# Minibinder variants against flagellar protein FliS

The target is the flagellar protein FliS from Pandoraea.

Target sequence: MTYQQYRASDLDARIAGATPLQLMLILLDGLLDELMRARAHIEHARHEARLRSVTKCLNLLNGLASHVDAADGPGVTQPLAKVYDFCMRAVAQASVEADVTKLDEVTTVIAQLAEGWRSLEALRG

Starting binder sequence: MKERDRRLLREVAEENGLSEEAIEELEETLSSPFIQRMLDEFTDEEVKSFIIIFHLIFVQNNQ

A model of the two together, with the target as the first chain:
């Protein structure tokens, strides 16, 4: 079993035991990692690897958007789905244009959300 | 920052008693060109909810 295969299996187990907020944080952290990889692939013109990383970003963003209805706090969570949808379109466009600027903008928004939700989780724990 | 978004920030600030520091930080966020393009697709209610979410984030990060 490769390191990547082991990591994927470990992530699945974490998801199965997570609360809605913990699941959101897991997805946000995974997304930040993949955005960093996609950015590097654009910078180094690794086109096939870029497409793989971008596909993972889009899948993670779609998972985040789908997760919003499961979160506690209805009315607060509705704009999050639109935030994630806008980010999906920005990531796709950045890939087509080979333009890291939009990836950096998405990364900034996602990092702010992750940091905020992590702080909120710590206070509720 | 768009005039609609400025008005909605003022409404949220009055309704929720936001501090001057929180208002200033939210103004910086709402002035981002990326955020402005995103909020153009939102209704007024959705923009107010976005402001509330990001206020909660800023308060937690600065406390």
């Amino acid at each position: 079993m490769t390191y990547q295969q082991y990591r994927a299996s470990d992530l699945d187990a974490r998801i199965a035991g997570a609360t809605p907020l913990q699941l959101m944080l897991i997805l946000l952290d995974g997304l930040l990692d993949e955005l960093m990889r996609a950015r590097a692939h654009i910078e180094h013109a690794r086109h096939e690897a870029r497409l793989r990383s971008v596909t993972k970003c889009l899948n993670l963003l779609n998972g985040l958007a789908s997760h919003v209805d499961a979160a506690d706090g209805p009315g607060v969570t509705q704009p999050l789905a639109k935030v994630y949808d806008f980010c999906m379109r920005a990531v796709a466009q950045a890939s087509v244009e080979a333009d890291v600027t939009k990836l950096d903008e998405v990364t900034t928004v996602i990092a702010q959300l992750a940091e905020g939700w992590r702080s909120l989780e710590a206070l509720r724990g | 920052m768009k005039e609609r978004d400025r008005r909605l920030l003022r409404e949220v600030a009055e309704e929720n008693g936001l501090s001057e520091e929180a208002i200033e930080e939210l103004e910086e966020t709402l002035s981002s060109p990326f955020i402005q393009r995103m909020l153009d697709e939102f209704t007024d209610e959705e923009v107010k909810s976005f402001i509330i979410i990001f206020h909660l984030i800023f308060v937690q990060n600065n406390q």

All structures and outcomes described here are computed predictions, and none has been confirmed by experiment.

## Binder helix 3 and the surface around target F86

The first mutant applies M38I+Q60S to the starting binder, the initial parent sequence. M38 rests against target V83 and F86, while Q60 grazes target S119 and L123. The pair ranks far lower, and no reliable complex is predicted. Either change could be responsible.

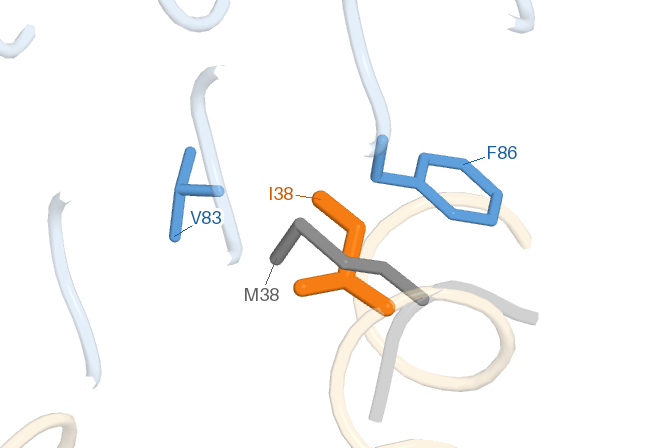
M38I beside target V83 and F86, with the old side chain in gray, the new one in orange and target residues in blue. Throughout, dashed lines are the polar contacts of just the one model drawn; the text follows the consensus of the predictions, so the two can differ.

F34R+E46I alters F34, which nestles among target F86, A90, E105, V106 and V109, and E46, which forms a salt bridge with target K82. The predicted loss is large, and the binder's placement becomes uncertain. Both a charge in a mostly nonpolar site and the missing salt bridge may contribute.

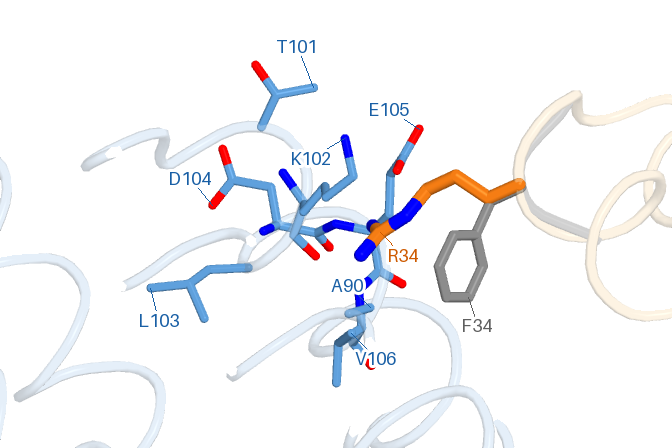
F34R, laid onto the parent's pose, near target A90, K102, E105 and V106.

F34G removes the ring from that same site. It scores far below the parent sequence, with no dependable binding mode. Glycine probably leaves a cavity and may also loosen helix 3.

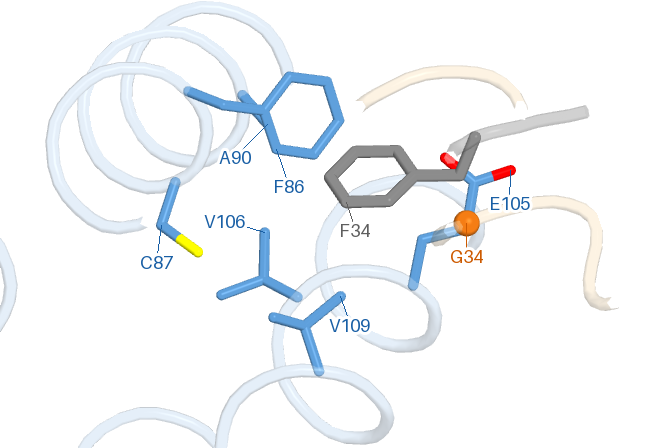
F34G with target F86, A90, E105, V106 and V109.

E41D shortens a side chain that lies against target F86 and pairs with target R89, close to the like-charged target D85. The mutant ranks lower. D41 retains only a backbone hydrogen bond to target K82, while binder I53 gains contact with target P79. The lost interactions may matter less than aspartate's poor suitability for a helix.

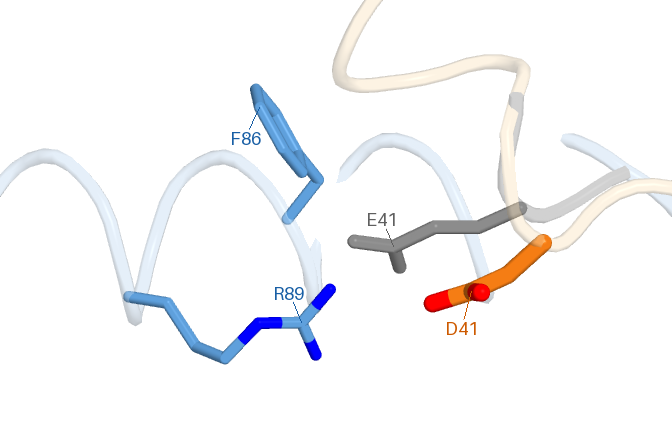
E41D with target F86 and R89.

F34W enlarges the ring lodged between target F86 and V109. The change is predicted to be very damaging, and the complex is no longer well defined. Aromatic character alone seems insufficient, perhaps because the site cannot fit an indole.

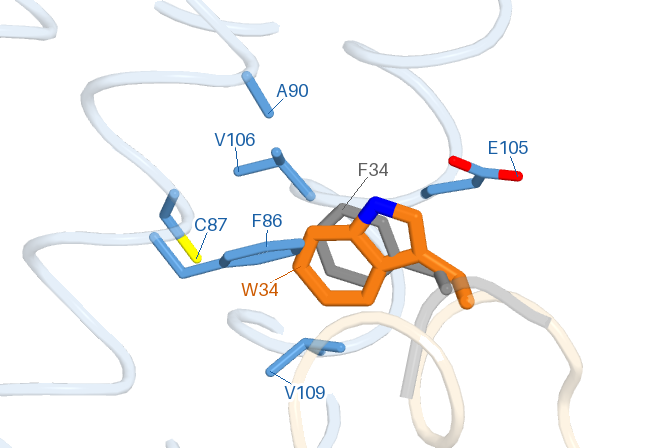
F34W with target F86, A90, E105, V106 and V109.

F34K offers the same target patch a flexible, charged chain. It ranks far lower and has no reliable placement. Nearby target E105 apparently cannot compensate, and the substitutions together suggest a site matched to phenylalanine's size and nonpolar surface.

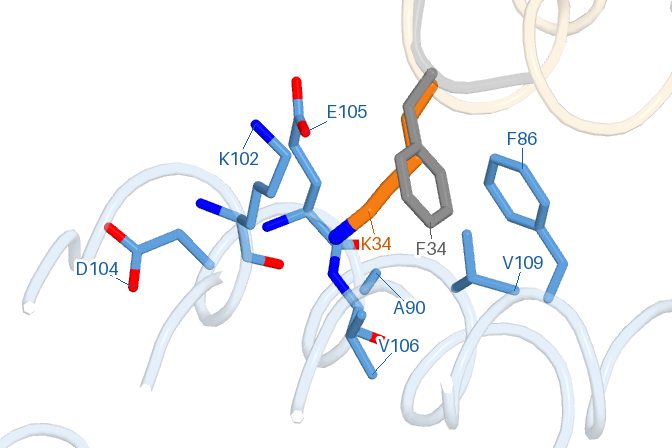
F34K, laid onto the parent's pose, near target F86, A90, E105 and V109.

## Binder helix 4, M38 and the periphery

Q60L replaces a polar residue that only brushes target S119 and L123. The result is a large predicted gain, and this mutant becomes the parent sequence. L60 settles against target L120, probably extending the hydrophobic face of helix 4 with a side chain that also favors a helix.

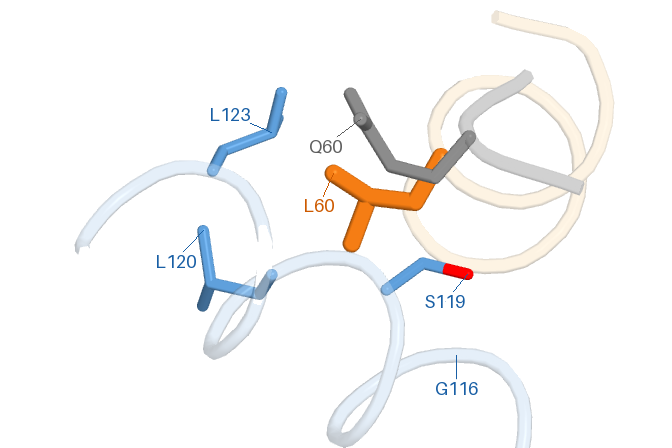
Q60L with target G116, S119, L120 and L123.

In M38H+L56D, the original residues meet target V83 and F86 (M38) and target W117 (L56). The combination is predicted to be very harmful, leaving no trustworthy model of the complex. Both changes put polar groups against hydrophobic surfaces, a likely cost that cannot be divided between them.

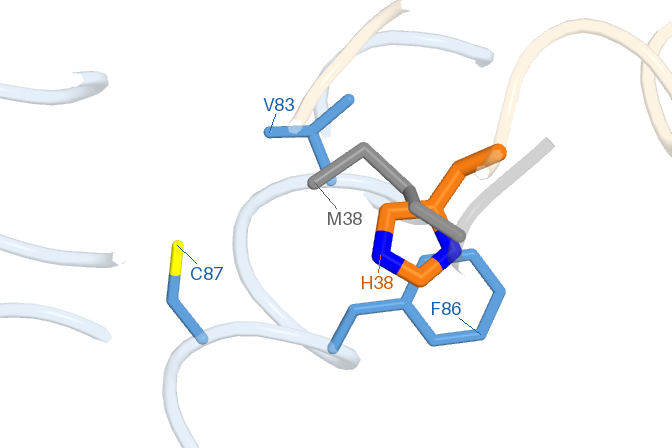
M38H with target V83, F86 and C87.

K2R changes a residue in the binder's N-terminal loop that has no persistent target contact. It is predicted to be harmless, and the parent sequence stays as it is. R2 likewise finds no lasting partner, as expected for a conservative change outside the interface.

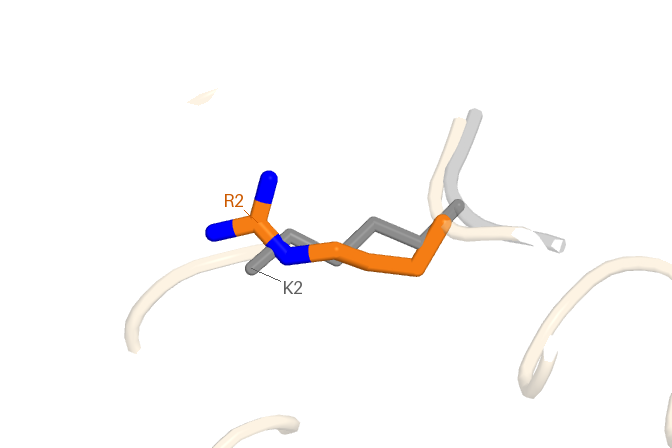
K2R, with no target residue near enough to be drawn.

T29H+L60Q alters a helix 2 residue that skims target Q112 and restores glutamine where leucine meets target L120. The mutant scores far below the parent sequence. H29 remains marginal, Q60 holds no steady contact, and binder F54 loses target Q112 and L113. Given the effect of Q60L alone, the reversal is the likelier cause.

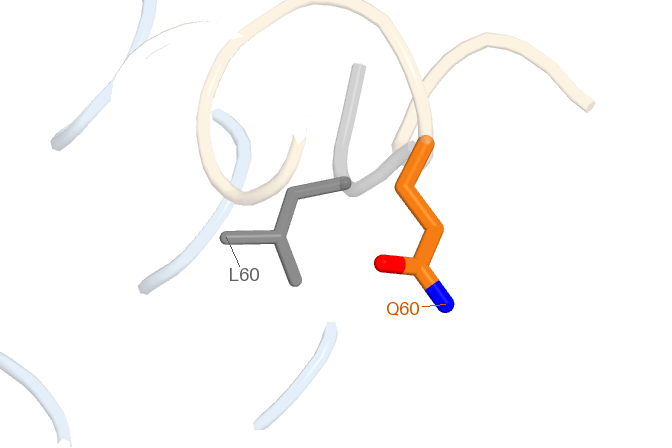
L60Q, with the old binder laid onto the new pose and no target residue near enough to be drawn.

I53W+Q63Y introduces aromatic rings at I53, which sits against target P79 and L80, and at the terminal Q63, which grazes target L123. A large predicted loss follows. W53 reaches target V76, L80, L113 and W117, and binder L60 picks up target L123, but Y63 has no stable partner and binder F54 loses target L113. The bulky W53 may displace its neighbor, though its effect is not isolated.

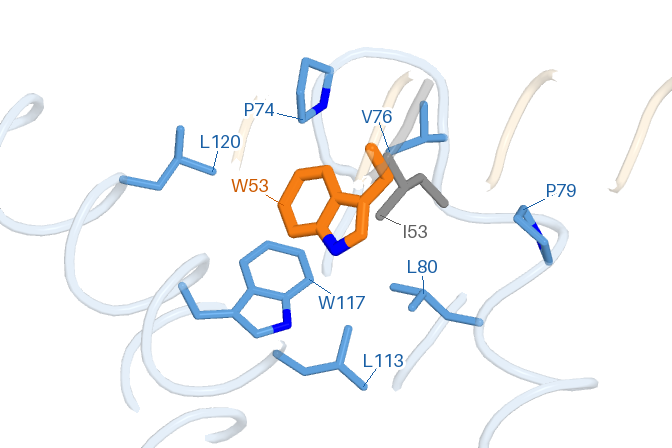
I53W with target V76, P79, L80, L113 and W117.

M38I, now alone, replaces the methionine lying on target V83 and F86. It ranks far lower, and the binder cannot be placed with confidence. Hydrophobicity seems not to be enough: this site probably needs methionine's flexible, unbranched shape, which isoleucine and histidine both lack.

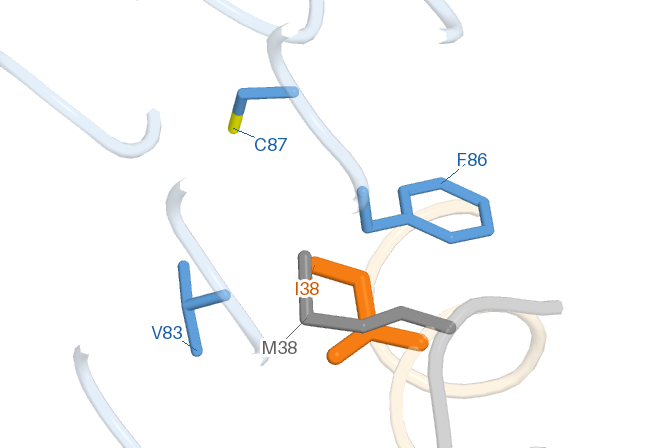
M38I with target V83, F86 and C87.

## The surfaces around target K82 and Q112

F42L+N61L changes the loop residue F42, which contacts target K82 and V83, and N61, which touches target E115 and hydrogen-bonds to target S119. The pair is predicted to be severely damaging, with no well-defined complex. Leucine supplies neither a flat ring nor a hydrogen-bonding side chain, and either absence could matter.

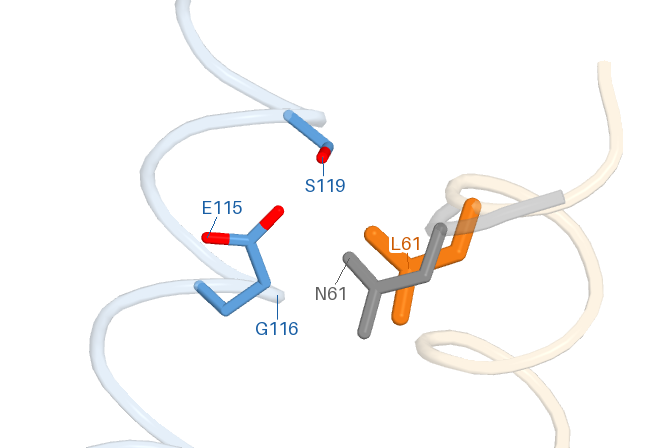
N61L with target E115, G116 and S119.

F54I puts a smaller, branched residue in place of the ring resting on target Q112 and L113. The mutant scores far below the parent sequence. I54 makes no consistent target contact, which suggests that it is too short to span the gap.

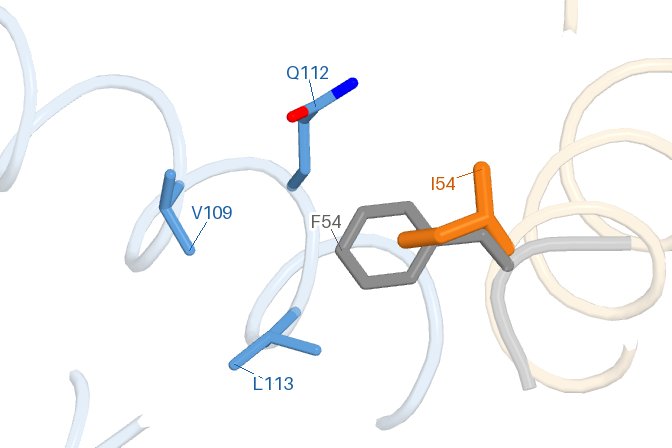
F54I with target V109, Q112 and L113.

E25Y+F54W enlarges that same ring and replaces E25, a helix 2 residue without a steady target partner. The combination is predicted to be advantageous and becomes the parent sequence. W54 lies against target V109 and L113 and hydrogen-bonds to target Q112, which Y25 only brushes. Binder F34 gives up target V106. Tryptophan's reach and ring NH plausibly explain the gain, but a contribution from Y25 cannot be excluded.

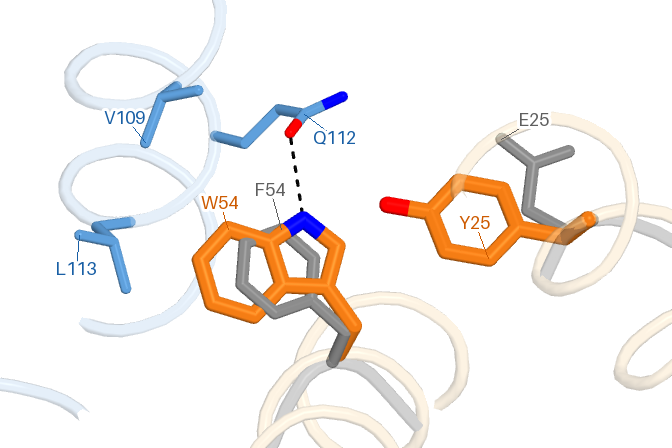
E25Y+F54W with target V109, Q112 and L113.

E41A trims away the glutamate that leans on target F86 and bridges to target R89. The change is predicted to be tolerated, ranking about level, and is not carried forward. A41 keeps the backbone hydrogen bond to target K82, while binder F34 regains target V106 and binder F42 loses target V83. The salt bridge thus appears dispensable, at least in this parent sequence, and alanine's preference for helices may explain why it fares differently from aspartate.

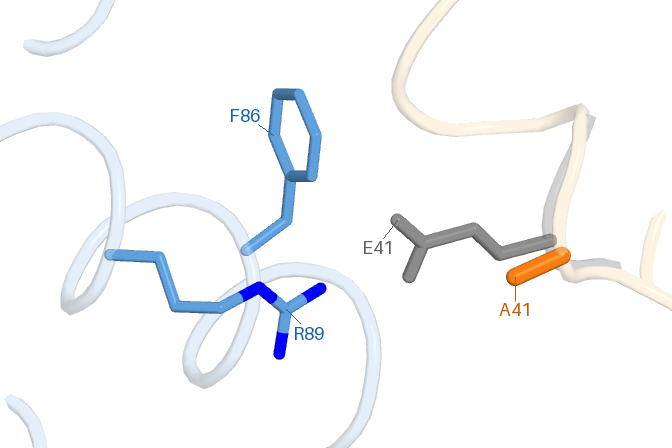
E41A with target F86 and R89.

S49I+I52S exchanges two helix 4 residues: S49 adjoins target P79, and I52 lightly touches target V76. The ranking is essentially unchanged, so the parent sequence is retained. I49 still meets target P79, which binder E46 now also reaches, whereas S52 has no lasting contact and binder I53 loses target L80. This edge may be permissive, or the two effects may cancel.

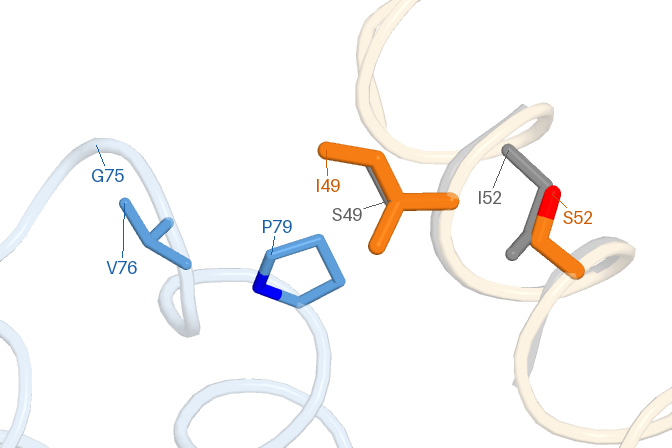
S49I+I52S with target G75, V76 and P79.

F42E+N61S replaces the ring covering target P79, K82 and V83 and shortens the residue that meets target E115 and S119. The predicted loss is large, and no reliable binding mode emerges. A carboxylate probably suits the nonpolar patch poorly despite the nearby lysine, and serine may fall short of target S119. Neither position is varied alone, so their roles remain unresolved.

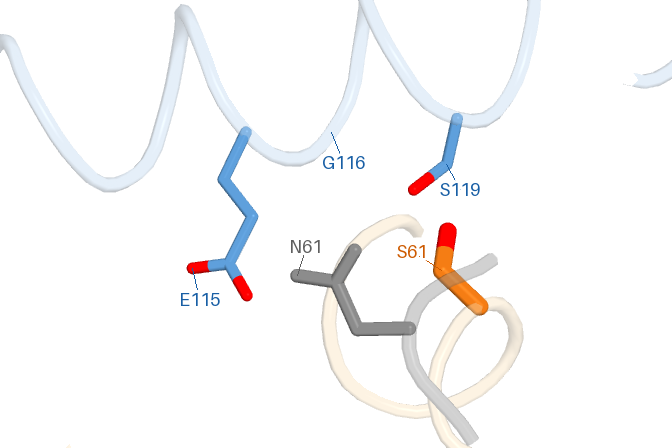
N61S, laid onto the parent's pose, near target E115, G116 and S119.

## The whole interface

The highest-ranking design carries E25Y+F54W+Q60L. It scores far above the starting binder, and its interface is predicted with confidence.

Final binder sequence: MKERDRRLLREVAEENGLSEEAIEYLEETLSSPFIQRMLDEFTDEEVKSFIIIWHLIFVLNNQ

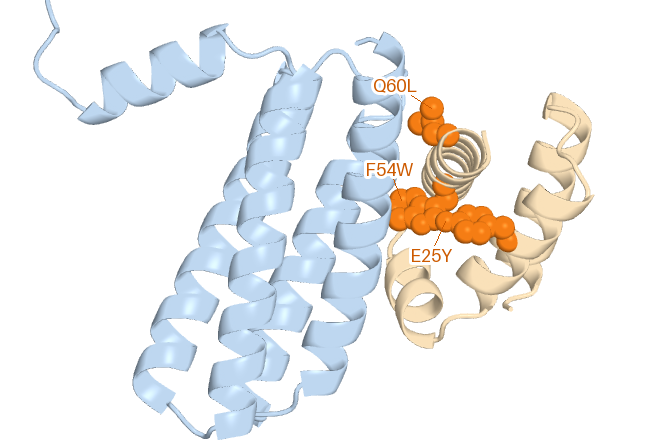
The final complex, with the target in pale blue, the binder in pale orange and the side chains that differ from the start as orange spheres.

The predictions favor a closely fitted, mostly hydrophobic face built from binder helices 3 and 4. Around target V83, F86 and V109, they favor phenylalanine at binder position 34 and methionine at 38. On helix 4, they favor leucine at 60 against target L120 and a large aromatic at 54 against target Q112 and L113, with tryptophan, accompanied by Y25, ranking highest.

On the weaker evidence of paired changes, they also favor keeping the binder's aromatic F42, aliphatic I53 and L56, and hydrogen-bonding N61. Binder R37 and E46 form modelled salt bridges with target E105 and K82, respectively, but their individual value is untested. Arginine at binder position 2, alanine at 41 and the exchange of 49 and 52 appear neutral.

The predictions disfavor glycine, tryptophan or a positive charge at binder position 34, isoleucine at 38 or 54, aspartate at 41 and glutamine at 60. Mutants that bring acidic side chains to the nonpolar contacts at 42 or 56, or tryptophan to 53, also rank far lower, although each carries a second change.